Mutating a nanobody against holo-ACP synthase

The target, holo-ACP synthase from Faecalibaculum rodentium: MIEGTGCDLVRISRIDRYLDQLETRILSQADRRLAAGFSRKRRLEFAAGRFALKESLVKAFHGTRTAGSFLIETGESGQPVVVGERLRISCSVSHDGEYAMAWVVVES

The starting binder, a nanobody (VHH): QVQLVESGGGLVQAGGSLRLSCAVSGRISSDYVVGWFRQAPGKEREFVAGIFWSDDTTYVADSAKGRFTISRDNAKNSVYLQMDSLKPEDTALYYCAAIRFLELLQRFDDGDFDYWGQGTQVTVSS

Computed backbone of the complex, before any changes:
Amino acid sequence: MIEGTGCDLVRISRIDRYLDQLETRILSQADRRLAAGFSRKRRLEFAAGRFALKESLVKAFHGTRTAGSFLIETGESGQPVVVGERLRISCSVSHDGEYAMAWVVVES
Amino acid sequence: QVQLVESGGGLVQAGGSLRLSCAVSGRISSDYVVGWFRQAPGKEREFVAGIFWSDDTTYVADSAKGRFTISRDNAKNSVYLQMDSLKPEDTALYYCAAIRFLELLQRFDDGDFDYWGQGTQVTVSS
């Protein structure tokens, strides 16, 4: 049973000047260590994707959870994984240099 | 309840300087950005400069870079905008405003900030 869905679109240029502040607030400690090795362009895409994913999760839970309550890690294939949730969460992130997009489906 | 009160506007000749003040009454949590916006007659309101309440990191819009400086005085709970080398195109109503950082990043509409002042007029004559 689908319990909720969410999607979000982030303009990457909007976060550029705030990249350090965004990374501090939304990335896990492990993902911050991972991102420290990226070029700035890749850092922007990565952070924008995580921000879009967290906003998508908030929508999929109908605003009953805050973005900070979700833990997102990076899987072995580089994919985002939402960890520590009872419900089954499927997600994906994409970007094209100007925008990052995420979507989420939450299933019981 | 938080209130923002601007002061320091006025009439100045081109090339001159003004310092705007924004007195913050009440407490703003560390996840806010406090900043200055301006609206010229017949134009949309635009961001001028902002300061992060958590660590005092500052940002200045490109149109004001090199000319305007934002600062904060924690003892007086105030934010200042120092405006140097003023030009006639800087003529506008200047607003102090406060918004949560993540809301700032998500906004497509500049009209729904958490707190706004009433504005102070800056007029730059040629």

The site is a largely helical patch on the target, where the side chains of I15, Y18, L22 and F51 lie among polar and charged residues, including R14, R17, Q21, R25 and E55. At the start, the binder's CDR2 meets target R17, Y18, Q21 and R25, while its CDR3 lies against the hydrophobic residues and hydrogen-bonds to target R14 through its backbone. Numbering runs sequentially along each chain and follows no antibody scheme.

All structures and binding effects here are computed, and only experiments could confirm them. Each step mutates the working design, meaning the best binder so far.

1. What does D55S+Q106K do to the interaction with the target? It is predicted to tighten it greatly. In CDR3, Q106 gives up a hydrogen bond to target D8, but the lysine stays against target F51 and forms a salt bridge with target E55, a natural partner for its positive charge. Binder D109 and D110 also engage target R14. In CDR2, position 55 loses its hydrogen bond to target Q21, and S54 its bond to target R25. The new charge pairs plausibly outweigh these losses, though neither mutation is tested alone. Both carry forward.

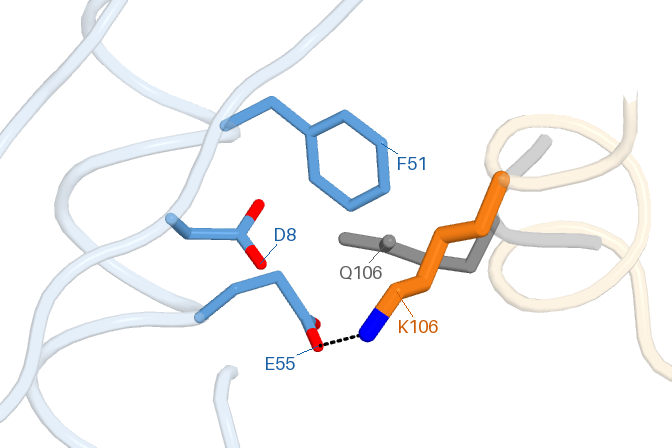
Q106K beside target D8, F51 and E55, with the old side chain gray, the new one orange and target residues blue. Only one of the repeated predictions is pictured each time, with dashes for its possible hydrogen bonds; some don't hold up in repeat predictions, and the text doesn't count them.

2. Suppose F101L+D110P were introduced into the binder. What would happen to its binding? It would be expected to weaken sharply, and no reliable complex emerges. In the working design, F101 of CDR3 rests against target Y18, Q21, L22 and R25, while D110 forms salt bridges with target R14 and R17 and hydrogen-bonds to target Y18. Leucine offers less surface than the ring, and proline removes the charge and constrains the loop. Either could be responsible, and both are dropped.

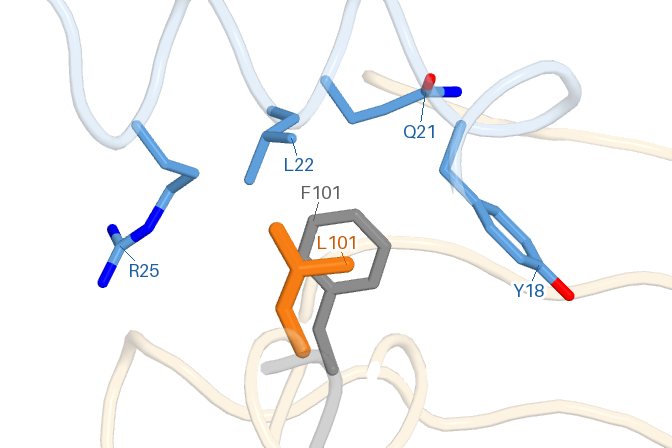
F101L with target Y18, Q21, L22 and R25.

3. Where does the Y59W+L105Y variant land relative to the working design? Far below it in the prediction, with no dependable placement on the target. Y59 in CDR2 normally lies against target R17 and Y18, and L105 in CDR3 nestles among target I15, Y18, L22 and F51. Both replacements are larger, and tyrosine may be too bulky and polar for the hydrophobic spot that leucine fills. The pair is discarded.

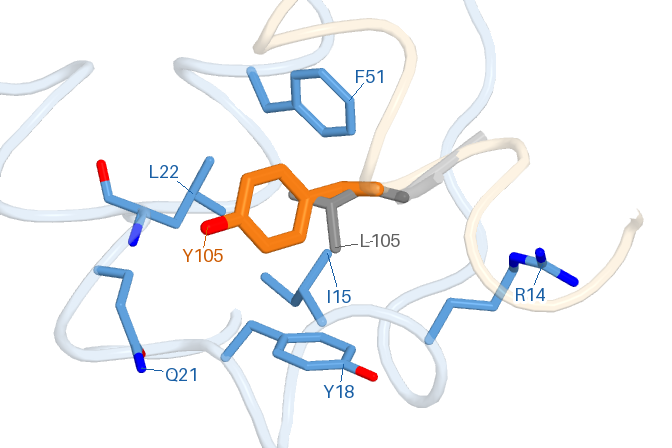
L105Y among target R14, I15, Y18, Q21, L22 and F51.

4. Is binding tighter or looser after L104P+D109E? Much looser, as modelled, and the binder's position becomes uncertain. Both original CDR3 residues hydrogen-bond to target R14 through the backbone, and L104 also leans against it. Proline restricts backbone shape and could pull the loop out of register, although the longer acid at 109 cannot be ruled out. Neither is kept.

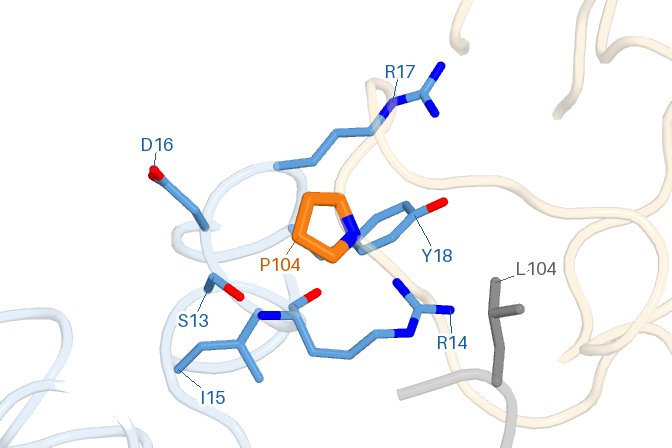
L104P laid onto the working design's pose, near target R14, I15, R17 and Y18.

5. Does R107H+D110G leave binding unchanged? No, predicted binding falls steeply. The backbone hydrogen bond from binder 107 to target R14 disappears, as does the one from D109. Glycine at 110 retains none of the aspartate's contacts with target R14, R17 and Y18. Binder V60 gains a backbone hydrogen bond to target R17, apparently poor compensation for releasing this end of CDR3. The working design stands.

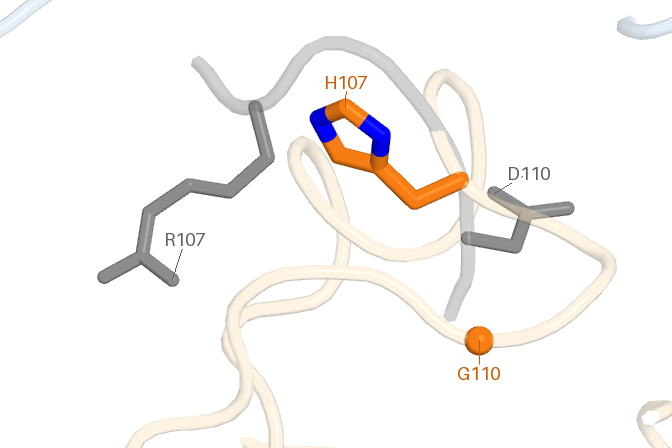
R107H+D110G with the old binder laid onto the new pose, and no target residue close enough to draw.

6. What effect does Y59D+F101W have on the interaction? It is computed to loosen it severely, leaving no convincing pose. Aspartate at 59 removes the ring that lies against target R17 and Y18. Tryptophan keeps 101 aromatic but may not fit the space beside target Y18, Q21, L22 and R25. Their effects cannot be separated, and both are rejected.

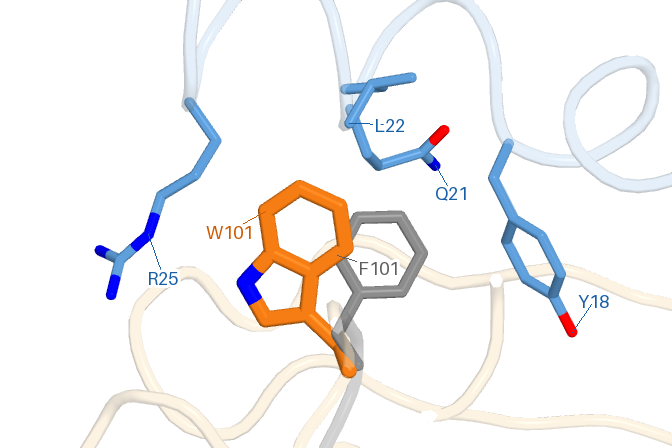
F101W against target Y18, Q21, L22 and R25.

7. If F52L+L105F were introduced, what would become of binding? The prediction is a large loss, without a trustworthy complex. Leucine takes away the CDR2 ring that rests on target Q21 and R25. Phenylalanine at 105 has no hydroxyl, so if this position is behind the losses here and in step 3, size or shape is a likelier problem than polarity. The pair is set aside.

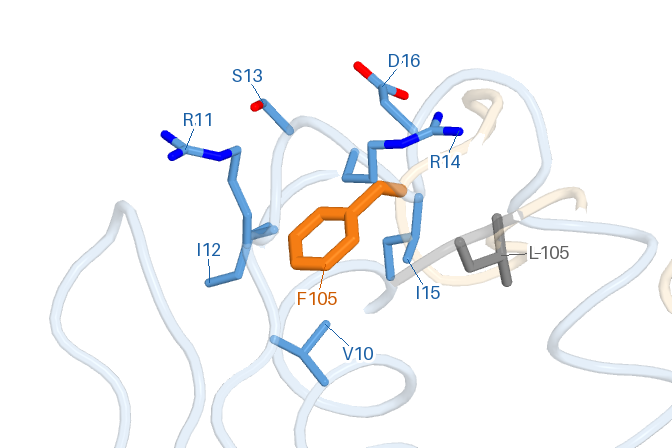
L105F laid onto the working design's pose, near target R11, I12, R14 and I15.

8. How does T57Q+Y59Q compare with the working design? It is predicted to be about on par. In CDR2, glutamine at 57 keeps both the hydrogen bond and the packing that threonine has with target Q21. Glutamine at 59 only grazes target R17 and Y18, suggesting that the tyrosine ring is dispensable, at least in this pairing. With no clear gain, neither mutation is adopted.

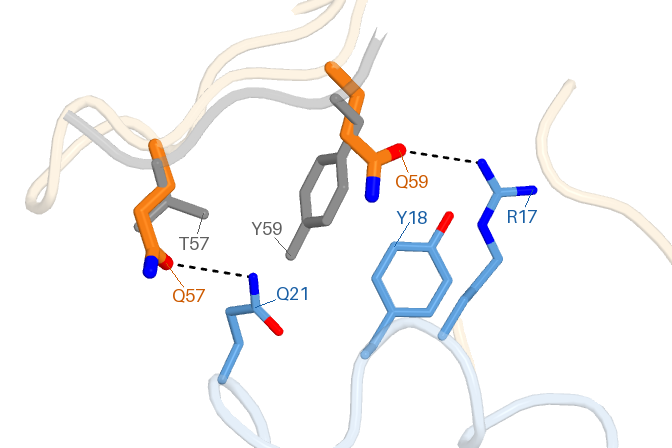
T57Q+Y59Q next to target R17, Y18 and Q21.

9. Tighter or looser binding after F52Y+F101W? Far looser by prediction, and the binder finds no settled position. Both original phenylalanines contact target Q21 and R25, and F101 also reaches target Y18 and L22. Adding a hydroxyl to one and enlarging the other may crowd this shared surface, so staying aromatic does not seem sufficient. Both mutations are dropped.

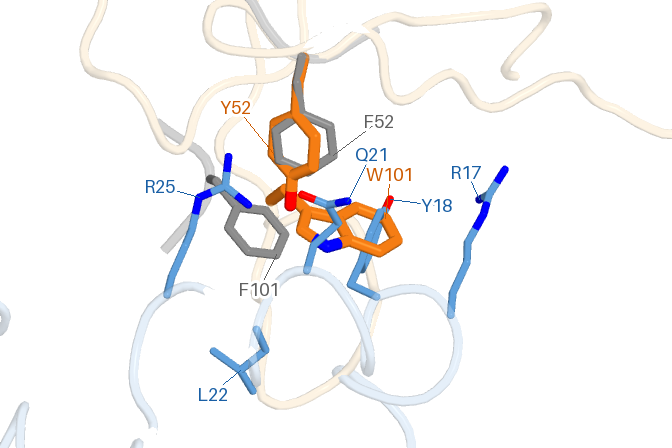
F52Y+F101W laid onto the working design's pose, with target R17, Y18, Q21, L22 and R25.

10. Is binding unchanged by L105Y+R107Y? No, computed binding drops a long way, and no pose can be relied on. Tyrosine again replaces the leucine that sits among target I15, Y18, L22 and F51, and a second ring might disturb the backbone hydrogen bond from binder 107 to target R14. The recurrence of L105Y casts suspicion on it without clearing R107Y. The working design stays.

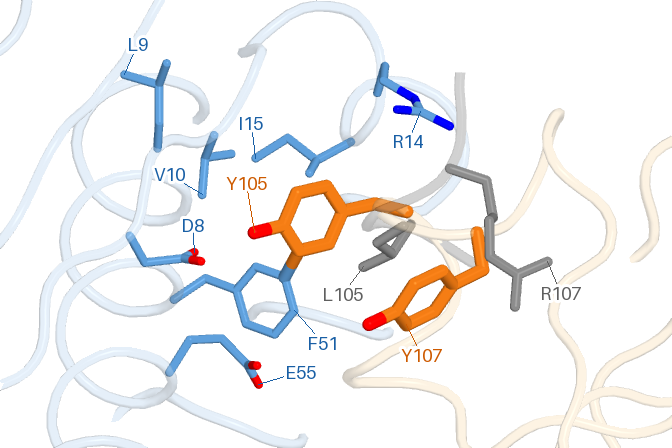
L105Y+R107Y near target D8, R14, I15, F51 and E55.

11. What does V33I+D110E do to the interaction? It tightens it, according to the prediction. V33 in CDR1 has no lasting target contact, and the slightly larger isoleucine just brushes target Y18. Glutamate at 110 preserves the salt bridges to target R14 and R17 but lets go of target Y18, while binder D109 loses its backbone bond to target R14. The longer acid may meet the arginines more comfortably, but the contacts do not clearly explain the gain. Both mutations join the working design.

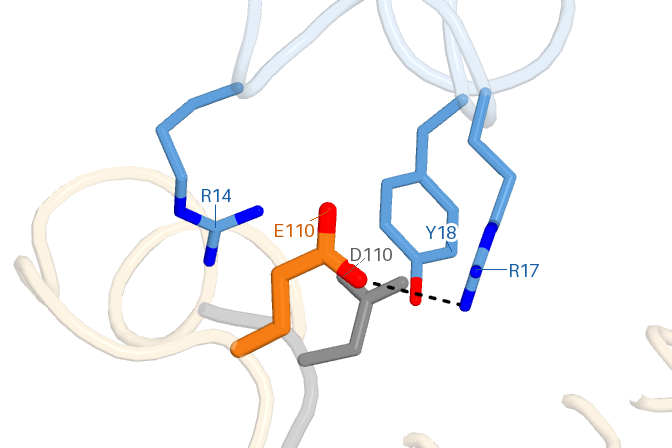
D110E facing target R14, R17 and Y18.

12. Suppose the binder took on F108L+E110T. How would it bind? Much more weakly, the modelling suggests. In CDR3, F108 only skims target R11 and R14, and leucine actually makes closer contact with the latter. Threonine at 110, however, loses both salt bridges, and the backbone bonds from binder L104 and R107 to target R14 also vanish. Together with steps 2, 5 and 11, this suggests that an acid at 110 helps hold the loop against the arginines. Neither mutation is retained.

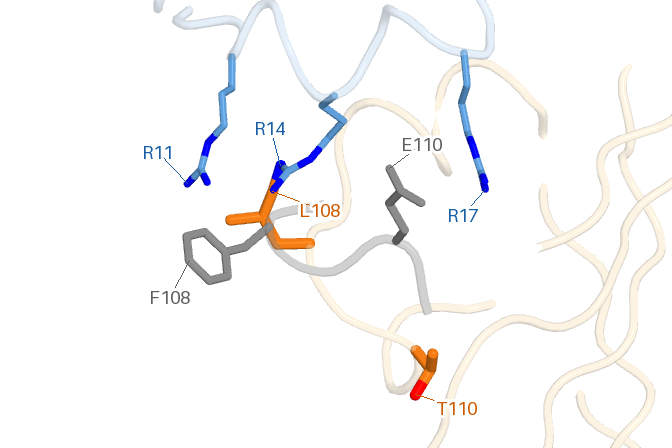
F108L+E110T with target R11, R14 and R17.

13. Where does S55D+G111D land against the working design? Above it in predicted binding. Restoring the original aspartate at 55 recovers the hydrogen bond to target Q21, whereas CDR3 position 111 has no steady target contact before or after. The interface also shifts: binder I33 and F52 settle onto target Y18, and framework F47 onto target R17, while binder T57 stops packing against target Q21 and L105 leaves target Y18. The gain could come from the restored bond, an indirect effect of D111, or both. The pair carries forward.

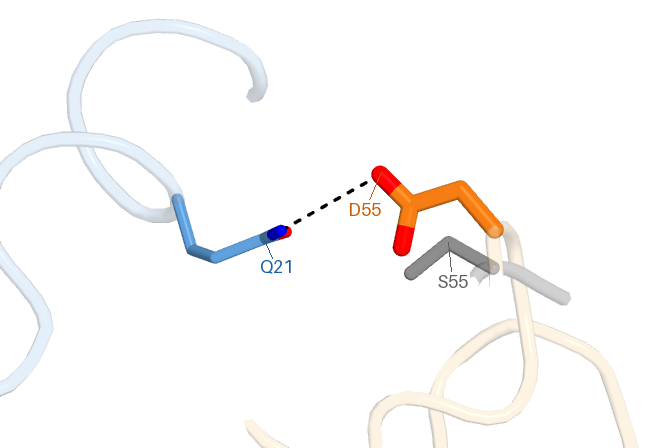
S55D beside target Q21.

14. Does F52V+F101I make binding tighter or looser? Considerably looser in the computation, which yields no credible complex. Both phenylalanines now lie against target Y18, Q21 and R25, with F101 also on target L22. Valine and isoleucine remain hydrophobic, but these smaller branched side chains probably cannot cover the same surface. Both are discarded.

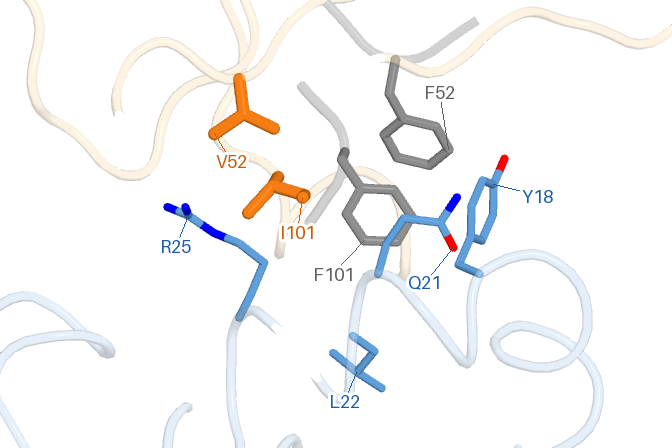
F52V+F101I with target Y18, Q21, L22 and R25.

15. Does F101I+F108D leave binding as it is? No, it is predicted to decline heavily. Isoleucine at 101 keeps contact with target Y18 but loses Q21, L22 and R25. F108 by now packs against target R11 and bonds to it through the backbone, whereas aspartate hardly reaches that arginine despite its opposite charge. Binder F47 also leaves target R17, and T57 loses its hydrogen bond to target Q21. Lost packing at either mutated position could explain the result, and the pair is rejected.

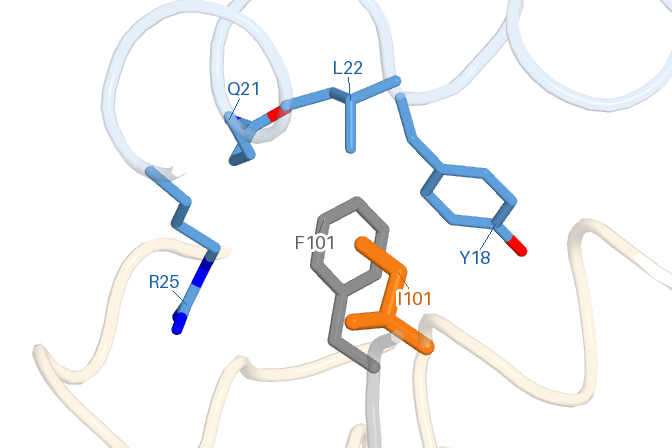
F101I facing target Y18, Q21, L22 and R25.

16. How does F52V+F108D affect the interaction? It is expected to loosen it greatly, and the pose is unresolved. Binder F101 is intact this time, but the ring at 52 on target Y18, Q21 and R25 is gone, along with the ring at 108 on target R11. The design thus appears to depend on at least one of those two. The working design is unchanged.

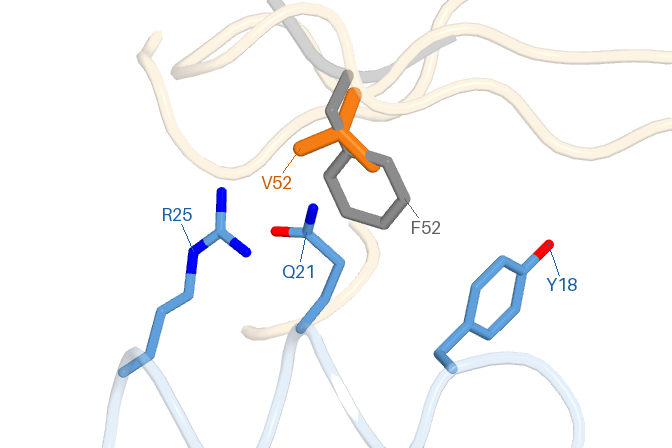
F52V laid onto the working design's pose, beside target Y18, Q21 and R25.

17. What would happen to binding if F52V+L102E were introduced? It is predicted to weaken drastically, again without a well-defined complex. Besides shrinking the side chain at 52, this replaces a CDR3 leucine resting on target F51 with a charged group poorly suited to a hydrophobic surface. Since F52V also features in earlier large losses, the cost of L102E itself is unknown. Neither is adopted.

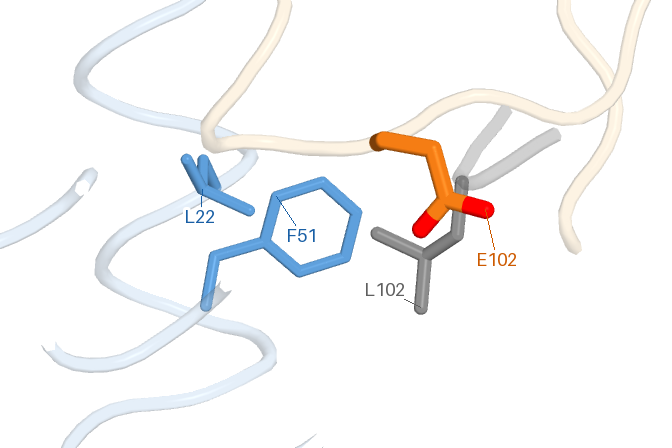
L102E laid onto the working design's pose, near target L22 and F51.

18. Where does D55E+Y59W fall relative to the working design? Below it, by prediction. Glutamate at 55 trades the hydrogen bond to target Q21 for a salt bridge with target R25. Tryptophan at 59 stays on target R17 and Y18 and bonds to the backbone of R17, but leaves target Q21. Binder L105 gains contact with target Y18, and E110 with target R14. Against that, binder F52 leaves target Y18, and S54 and T57 lose their hydrogen bonds to target R25 and Q21. The new contacts seem not to repay the disrupted CDR2 network, and the pair is dropped.

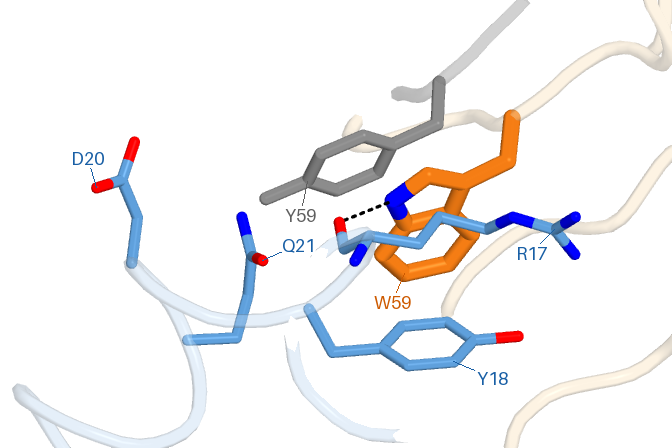
Y59W with target R17, Y18, D20 and Q21.

The best design overall is the one from step 13. It differs from the start by V33I+Q106K+D110E+G111D, with position 55 back to aspartate. It is predicted to bind far better than the starting nanobody, and its interface is modelled with confidence.

Its sequence: QVQLVESGGGLVQAGGSLRLSCAVSGRISSDYIVGWFRQAPGKEREFVAGIFWSDDTTYVADSAKGRFTISRDNAKNSVYLQMDSLKPEDTALYYCAAIRFLELLKRFDEDDFDYWGQGTQVTVSS

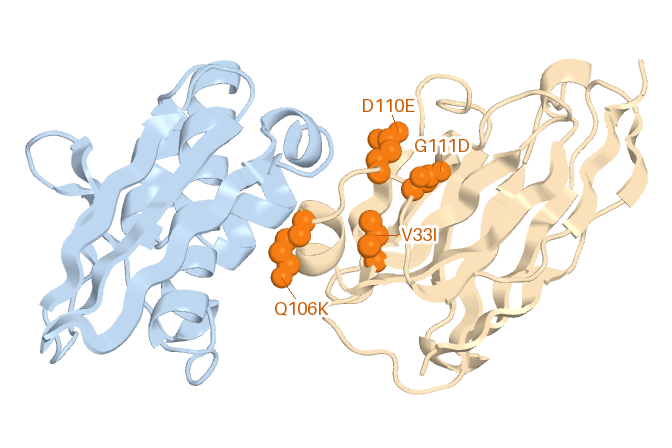
The final complex, with the target pale blue, the binder pale orange and side chains that differ from the start as orange spheres.

Because mutations come in pairs, what this target wants from any single position is an inference. The predictions favor a hydrophobic core of binder F52 and F101 over target Y18, Q21 and R25, with L105 against target I15, L22 and F51. Every variant altering one of these three fares far worse. Binder I33, F47, L102 and F108 add packing around them.

At the edges, the predictions favor matched charges: lysine at binder 106 for target E55, and an acid at 110, with glutamate in the best design, for target R17 and at earlier steps R14. They also favor a CDR3 shape that lets the backbone of L104 and R107 bond to target R14, and small polar residues at 54, 55 and 57 for target R25 and Q21. Positions 57 and 59 tolerate a joint change to glutamine.

The predictions argue against resizing the core side chains, putting proline into the contacting stretch of CDR3, removing the acid at 110, or gaining one salt bridge at the expense of several existing hydrogen bonds.